Nanobody mutations against ribonuclease VapC

A tryptophan on a strand, among mostly helical and loop residues, marked the binding site on the target, ribonuclease VapC from Hyphomicrobiales. All structures and outcomes here were computed with a predictive model, and none was measured.

Target sequence: MRALFDVNALIALFTPDHPRADQTHQWLQQHEESGWATFPLTENGFVRVTSQPSFPQFRPIRDAVSMLDNAIKAGHHAFWPDNISITDAGLFDHAKLHGHRQITDAYLLALAVRNGGRLVTFDKRMTIESVRDAKQDHLIILG

Starting nanobody: DVQLQASGGGSVQAGGSLRLSCVASQNITKFAYIGWYRQVPGSQRERVALIGTIVIDYAGSVEGRFTISRDNAKNSIYLQMNNLKPEDSAVYYCRALLDTPYWGQGTQVTVSS

This is the structural model for those sequences.
């Protein structure tokens, strides 16, 4: 199953001295045949965060874009359109969304399930119960 | 233990080209990153280019002029350095990252104006 990294996991993957870089790379290496994915929010989020002057390994916007583009062109990448809605009761069990901070994570998991892929995150509190048809192997928690 | 052997340094006039090579004693696909750092006397080592499973990272000062590549079958990485400038003069080090960083011996690059 193709891997969608959330923004934090994507940053760790692209930041050589990040505390979780080794862990994330080792996981990707073991699953590289399945490929990886981005969609508009993870791409935009990566560029926005790494181009902030306060980010420890700050990059100008041009360099952040080039870095992401180089990885996309290196292969095994898919771009997923942002084509689902949090309001869709066929995709989400809204009664199982217990906190406002879960919304983005649930959306990412649903997008991954819809595309036959999996979400990779560091968030140990993330669960599958709010996303219909999600199974445990759709959610990879690193760390 | 990982051993890294760098080669290809030398002297060149500004505008010229050099190609650095680094051979690892182990399968380079095991490393999160492998690539090049450089150092001028009195300064810290600075990142030049790194390559990972999907990541290719360049310092802004070399992007467009330098190209990192790898050959997994030869456990080797390469740095093609084009349009060299005097400020590119440094000792270039091969570095591999797994659980801990491994460093190779330096190779001197000297660019005369």
């Amino acid at each position: 199953m193709r891997a969608l990294f959330d923004v934090n996991a994507l940053i760790a993957l692209f930041t050589p001295d990040h505390p979780r870089a080794d862990q994330t790379h080792q996981w990707l290496q073991q699953h590289e045949e399945s490929g990886w994915a981005t969609f508009p929010l993870t791409e935009n989020g990566f560029v926005r965060v790494t181009s902030q002057p306060s980010f420890p390994q700050f990059r100008p916007i041009r360099d952040a874009v080039s870095m992401l583009d180089n990885a996309i062109k290196a292969g095994h990448h898919a771009f997923w359109p942002d084509n689902i809605s949090i309001t869709d009761a066929g995709l989400f069990d809204h009664a199982k969304l217990h906190g406002h901070r879960q919304i983005t994570d649930a959306y990412l998991l649903a997008l991954a399930v819809r595309n036959g892929g999996r979400l990779v995150t560091f968030d140990k509190r993330m669960t599958i119960e709010s996303v219909r048809d999600a199974k445990q192997d759709h959610l990879i928690i690193l760390g | 233990d990982v051993q890294l052997q760098a080669s290809g340094g030398g002297s060149v006039q500004a505008g010229g080209s050099l190609r650095l090579s680094c051979v690892a004693s182990q399968n380079i696909t095991k490393f999160a990153y492998i690539g090049w750092y450089r150092q001028v006397p009195g300064s810290q080592r600075e990142r030049v280019a790194l390559i990972g499973t999907i990541v290719i990272d360049y310092a802004g000062s070399v992007e467009g002029r330098f190209t990192i590549s790898r050959d997994n079958a030869k456990n080797s990485i390469y740095l093609q350095m084009n349009n060299l400038k005097p400020e590119d003069s440094a000792v270039y080090y091969c570095r591999a990252l797994l659980d801990t960083p491994y460093w190779g011996q330096g190779t001197q690059v000297t660019v005369s104006s």

Numbering runs sequentially along each chain, without an antibody scheme. Initially, the binder's CDR2 lay against target Phe14, Pro16, Leu28 and Trp36, while CDR1 hydrogen-bonded to His25 and Gln29. Each mutant was built on and compared with the baseline, the best design up to that point.

Mutant 1. The call for Val55 to Ala, in CDR2, was that predicted binding stayed flat. The smaller side chain still reached target Phe14. Binder Thr53 gained a hydrogen bond to target His25, while binder Arg95 lost its salt bridge to Asp17. The baseline stood.

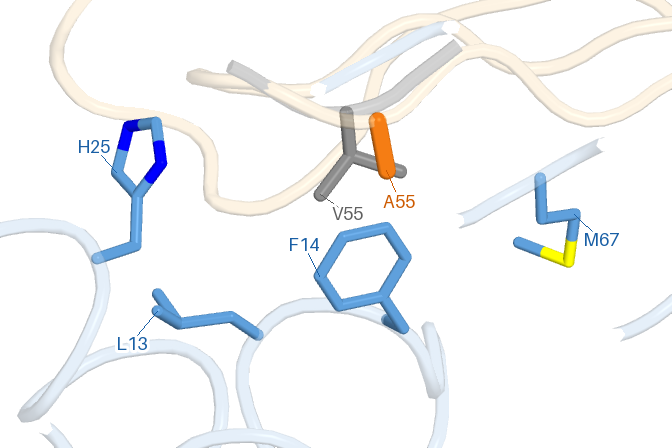
Val55 to Ala near target Leu13, Phe14 and His25, with the old side chain gray, the new one orange and target residues blue. Throughout, dashed lines are the polar contacts of just the one model drawn; the text goes by what most predictions agree on, which may be fewer bonds.

Mutant 2. Ala32 to Gln in CDR1, with Tyr58 to Ser in CDR2, weakened predicted binding. Ala32 had rested against target His25 and bonded to it through the backbone, whereas Tyr58 only grazed Asn70. The mutant could not be placed reliably, leaving the cause unresolved, and was dropped.

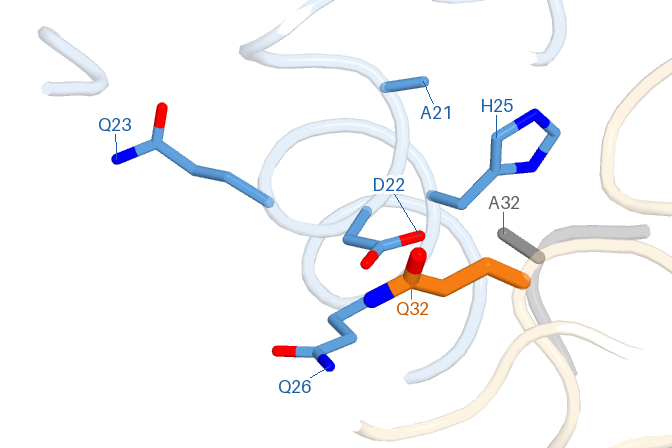
Ala32 to Gln, laid onto the earlier design's pose, near target Asp22, His25 and Gln26.

Mutant 3. According to the model, Leu50 to Ser in CDR2 likely enhanced binding greatly. Leucine had contacted target Pro16, but serine made no consistent contact. The binder shifted, bringing its framework Arg47 onto Pro16 and its Ala32 against Gln26 and Gln29, although several contacts, including binder Ile54 with Phe14, disappeared. The smaller residue may have allowed a better seating. This became the baseline.

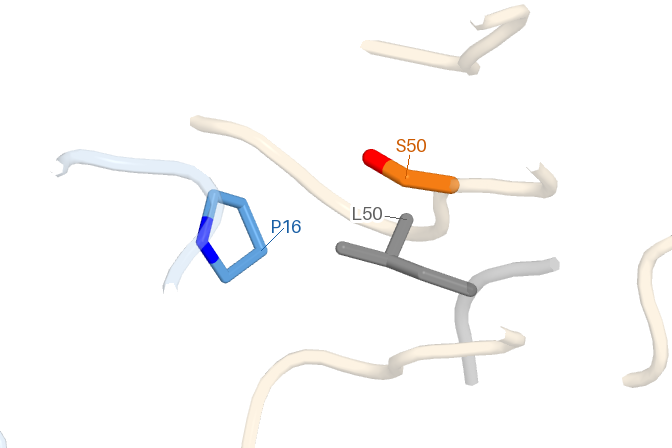
Leu50 to Ser beside target Pro16.

Mutant 4. Gly52 to Ala with Val55 to Ile, both in CDR2, brought no real departure from the baseline in predicted affinity. Ala52 leaned on target His25, which glycine had only brushed, and position 55 kept Phe14 while trading His25 for Leu13. The added carbon seemed merely to redistribute contacts, and neither mutation was kept.

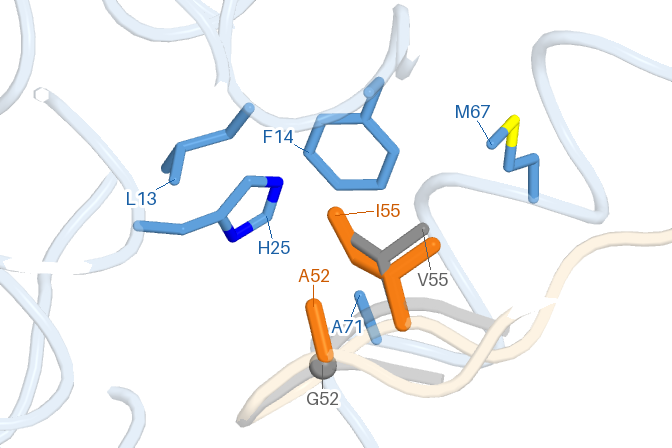
Gly52 to Ala and Val55 to Ile near target Leu13, Phe14 and His25.

Mutant 5. With Ile54 to Phe in CDR2, the interface was predicted to bind far worse. Isoleucine had nestled among target Leu28, Trp36 and Ala71, and the mutant had no dependable placement. A rigid ring may have suited this hydrophobic pocket poorly. Ile54 stayed.

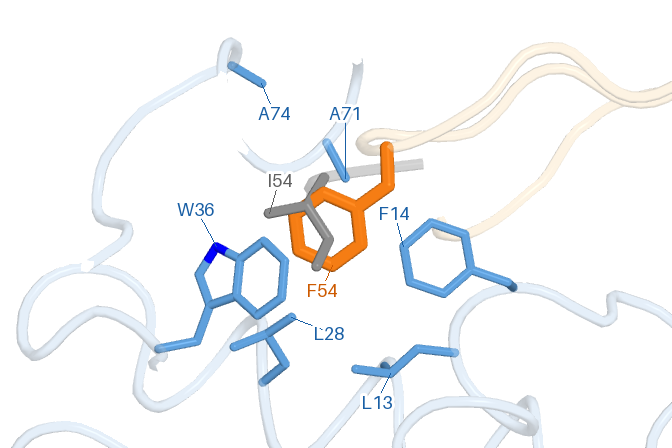
Ile54 to Phe among target Leu28, Trp36 and Ala71.

Mutant 6. For Asp57 to Asn in CDR2, the computed call was unchanged binding. The neutral amide kept the contact with target Pro16 but gave up the salt bridge to Arg59, suggesting that this charge pair contributed little. The baseline stood.

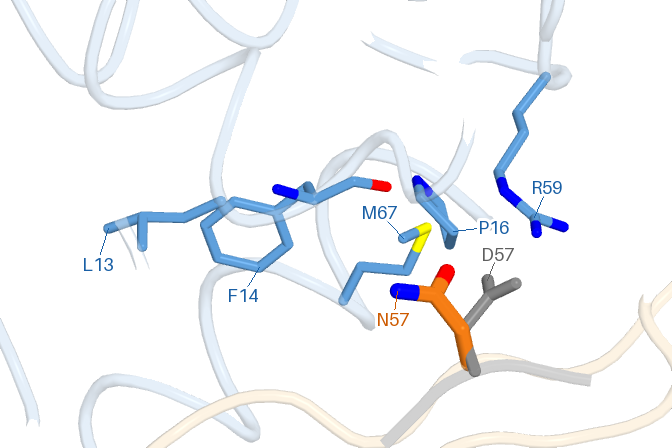
Asp57 to Asn near target Pro16 and Arg59.

Mutant 7. Asp57 to Trp strengthened predicted binding. Tryptophan also gave up the salt bridge and stayed against target Pro16, but new hydrogen bonds linked binder Arg47 to the Pro16 backbone and the binder's Tyr58 backbone to Arg59. Since asparagine had made no difference, the gain probably came from the broad ring, a good partner for proline, rather than from removing the charge. Trp57 was carried forward.

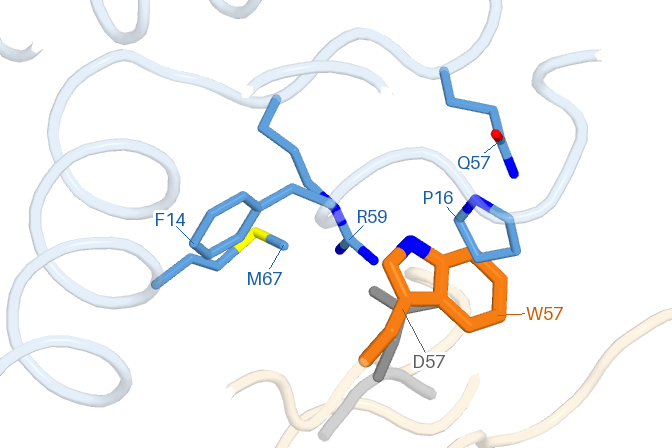
Asp57 to Trp near target Phe14, Pro16 and Arg59.

Mutant 8. By the model's account, Ser50 to Leu with Thr53 to Val, both in CDR2, likely enhanced binding. Leu50 regained target Pro16. Val53, with a methyl in place of threonine's hydroxyl, kept Leu28 and Glu32 and added Gln29. Binder Tyr33 gained a hydrogen bond to target Asp22, which lost its salt bridge to binder Arg95. Leucine was evidently acceptable in this changed setting, though neither mutation could be credited alone. Both entered the baseline.

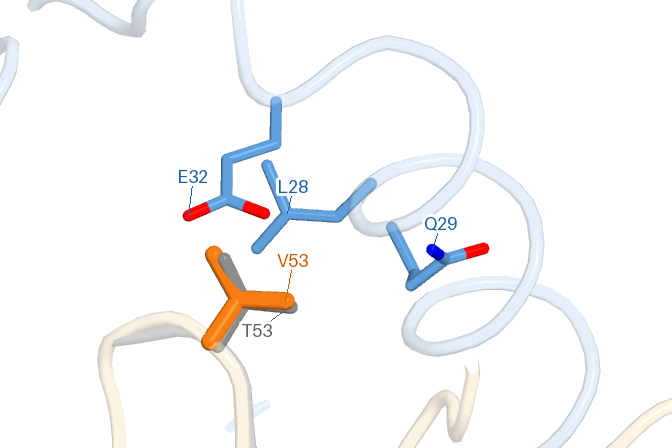
Thr53 to Val beside target Leu28, Gln29 and Glu32.

Mutant 9. Val53 to Tyr with Val55 to Thr gave a decline in predicted affinity. Tyr53 hydrogen-bonded to target Glu32 but left Leu28 and Gln29. Thr55 retained Leu13, Phe14 and His25, placing a hydroxyl against a largely nonpolar patch. Either change could have cost hydrophobic contact, and both were discarded.

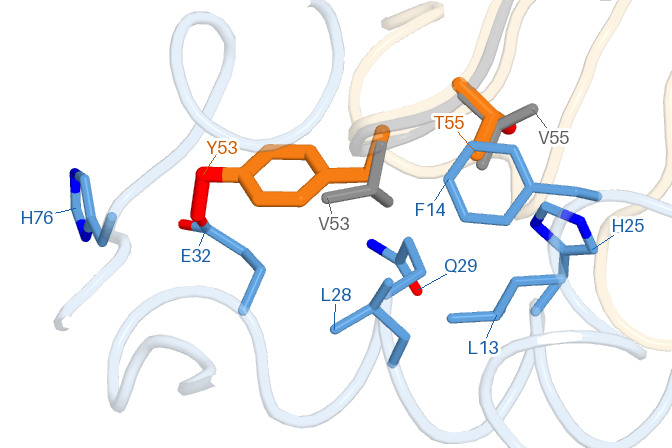
Val53 to Tyr and Val55 to Thr near target Leu13, Phe14, Leu28 and Glu32.

Mutant 10. The Ile54 to Tyr mutant was modelled as binding worse. Tyrosine kept target Leu28, Trp36 and Ala71, extended to Ala74, Gly75 and His76, and hydrogen-bonded to Glu32. These added contacts did not explain the decline, though a ring may again have fitted less comfortably than isoleucine. The baseline stood.

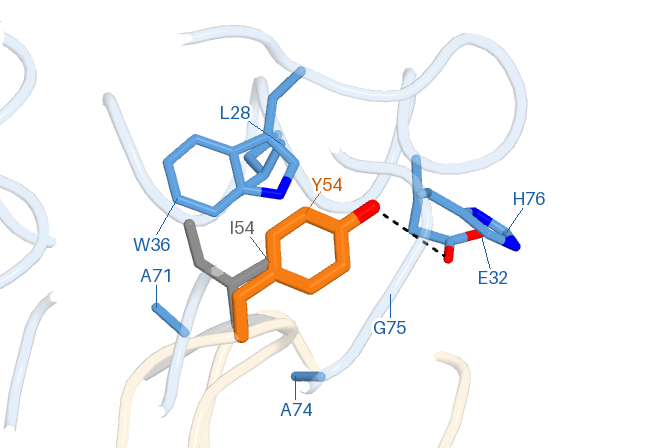
Ile54 to Tyr among target Leu28, Glu32, Trp36 and His76.

Mutant 11. The call for Phe31 to Val in CDR1, with Ile54 to Leu, was that predicted binding fell sharply. Position 31 only skimmed target Gln29 before and after. Leu54 kept Leu28 and Trp36 but lost Ala71, and hydrogen bonds from binder Thr29 to Gln29 and binder Tyr33 to Asp22 disappeared. Altered branching in the pocket or lost support within CDR1 could have been responsible. Neither mutation was kept.

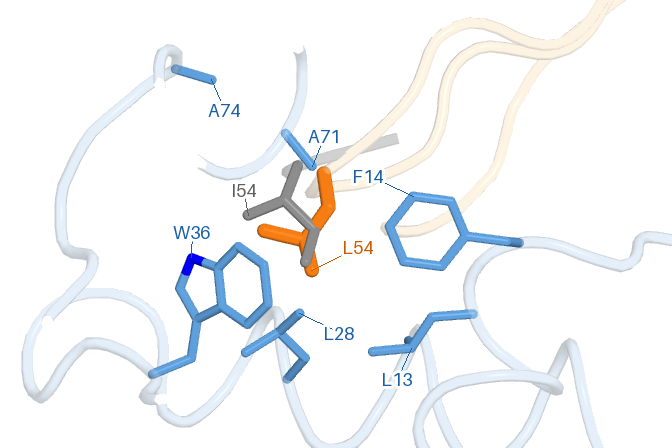
Ile54 to Leu among target Leu28, Trp36 and Ala71.

Mutant 12. Asp99 to Thr in CDR3 left predicted binding about as it was. Both residues hydrogen-bonded to target Gln26 through the backbone, which probably made the side chain unimportant. Asp99 stayed.

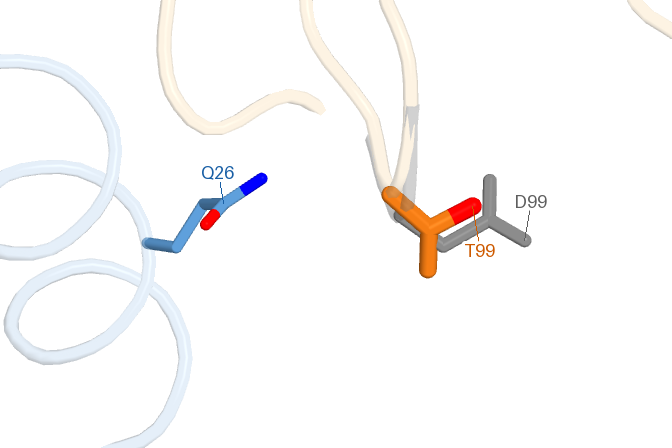
Asp99 to Thr beside target Gln26.

Mutant 13. In the model, Lys30 to His with Ala32 to Asn, both in CDR1, likely diminished binding greatly. His30 made a backbone hydrogen bond to target Gln29, which lysine had hardly reached. Asn32 kept His25 and Gln26, but binder Leu97 lost Gln26. Crowding at position 32 would fit both this mutant and the earlier glutamine, although neither change was tested alone. The pair was dropped.

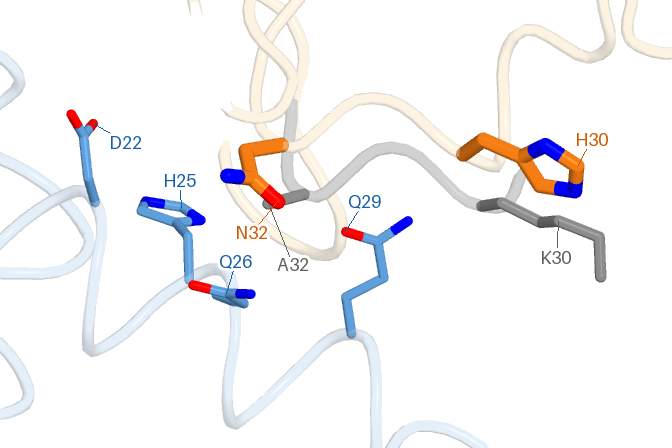
Lys30 to His and Ala32 to Asn near target His25, Gln26 and Gln29.

Mutant 14. For Leu50 to Trp, expected affinity declined from the baseline. The larger residue kept target Pro16 and reached His25, while binder Tyr33 no longer lay against Asp22. The ring may have crowded Tyr33, so that the extra reach came at a neighbor's expense. Leu50 stayed.

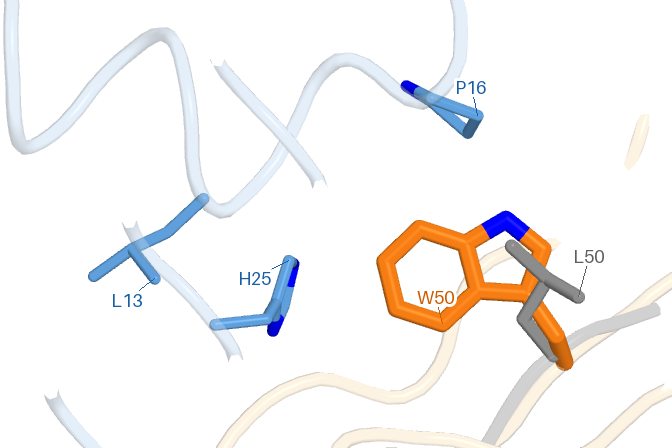
Leu50 to Trp near target Pro16 and His25.

Mutant 15. With Leu97 to Gly in CDR3, the interface was computed to bind much worse. Leucine had covered target Asp22 and Gln26, whereas glycine held no lasting contact. Binder Tyr33 abandoned Asp22 for Leu13 and Pro16, and binder Ala32 lost Gln26. Leu97 thus appeared to brace CDR1 as well as contact the helix, and it was retained.

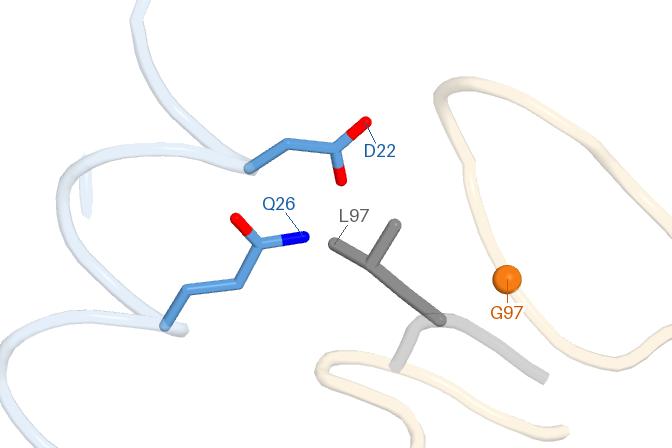
Leu97 to Gly near target Asp22 and Gln26.

Mutant 16. The call for Ile54 to Asn was a steep drop in predicted binding. The model found no trustworthy arrangement for the complex. A polar amide was presumably a poor replacement for isoleucine against target Leu28, Trp36 and Ala71. The baseline stood.

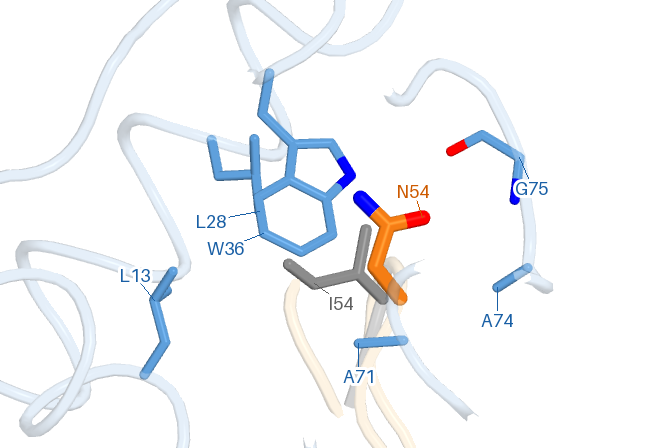
Ile54 to Asn among target Leu28, Trp36 and Ala71.

The best design overall was mutant 8, which had a confidently modelled interface and was predicted to bind far better than the start. With position 50 back at leucine, it differed only by Thr53 to Val and Asp57 to Trp.

Final nanobody: DVQLQASGGGSVQAGGSLRLSCVASQNITKFAYIGWYRQVPGSQRERVALIGVIVIWYAGSVEGRFTISRDNAKNSIYLQMNNLKPEDSAVYYCRALLDTPYWGQGTQVTVSS

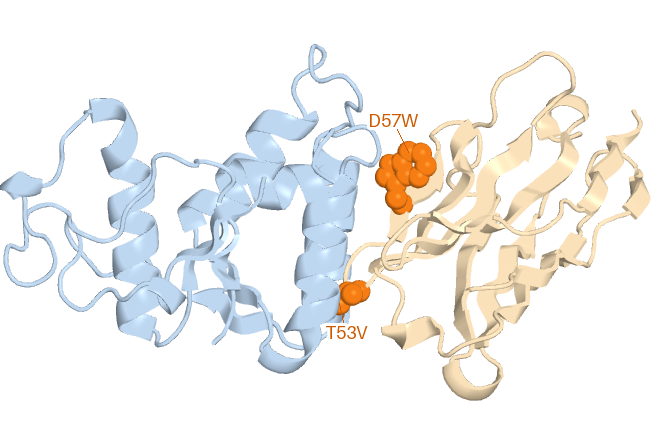
The whole final complex, with the target pale blue, the binder pale orange and the side chains that differ from the start as orange spheres.

For this target, the predictions favored a hydrophobic CDR2 of closely matched shape. Binder Ile54 suited the pocket formed by target Leu28, Trp36 and Ala71 better than aromatic or polar replacements did. Beside it, the best design carried compact valines at 53, against Leu28, and at 55, against Leu13 and Phe14, though 55 tolerated other aliphatic residues. Target Pro16 was best served by tryptophan at binder position 57, while position 50 took serine or leucine depending on context.

Along the target's Asp22 to Gln29 stretch, the favored arrangement had binder Leu97, a small Ala32 and a hydrogen-bonding Tyr33, with backbone bonds from Thr29, Leu98 and Asp99. Framework Arg47 and Glu63 paired with target Asp17 and Arg59, but were never varied. The predictions argued against replacing Ile54, stripping the side chain from 97 or putting tryptophan at 50, and, less certainly, against enlarging 32 or 53.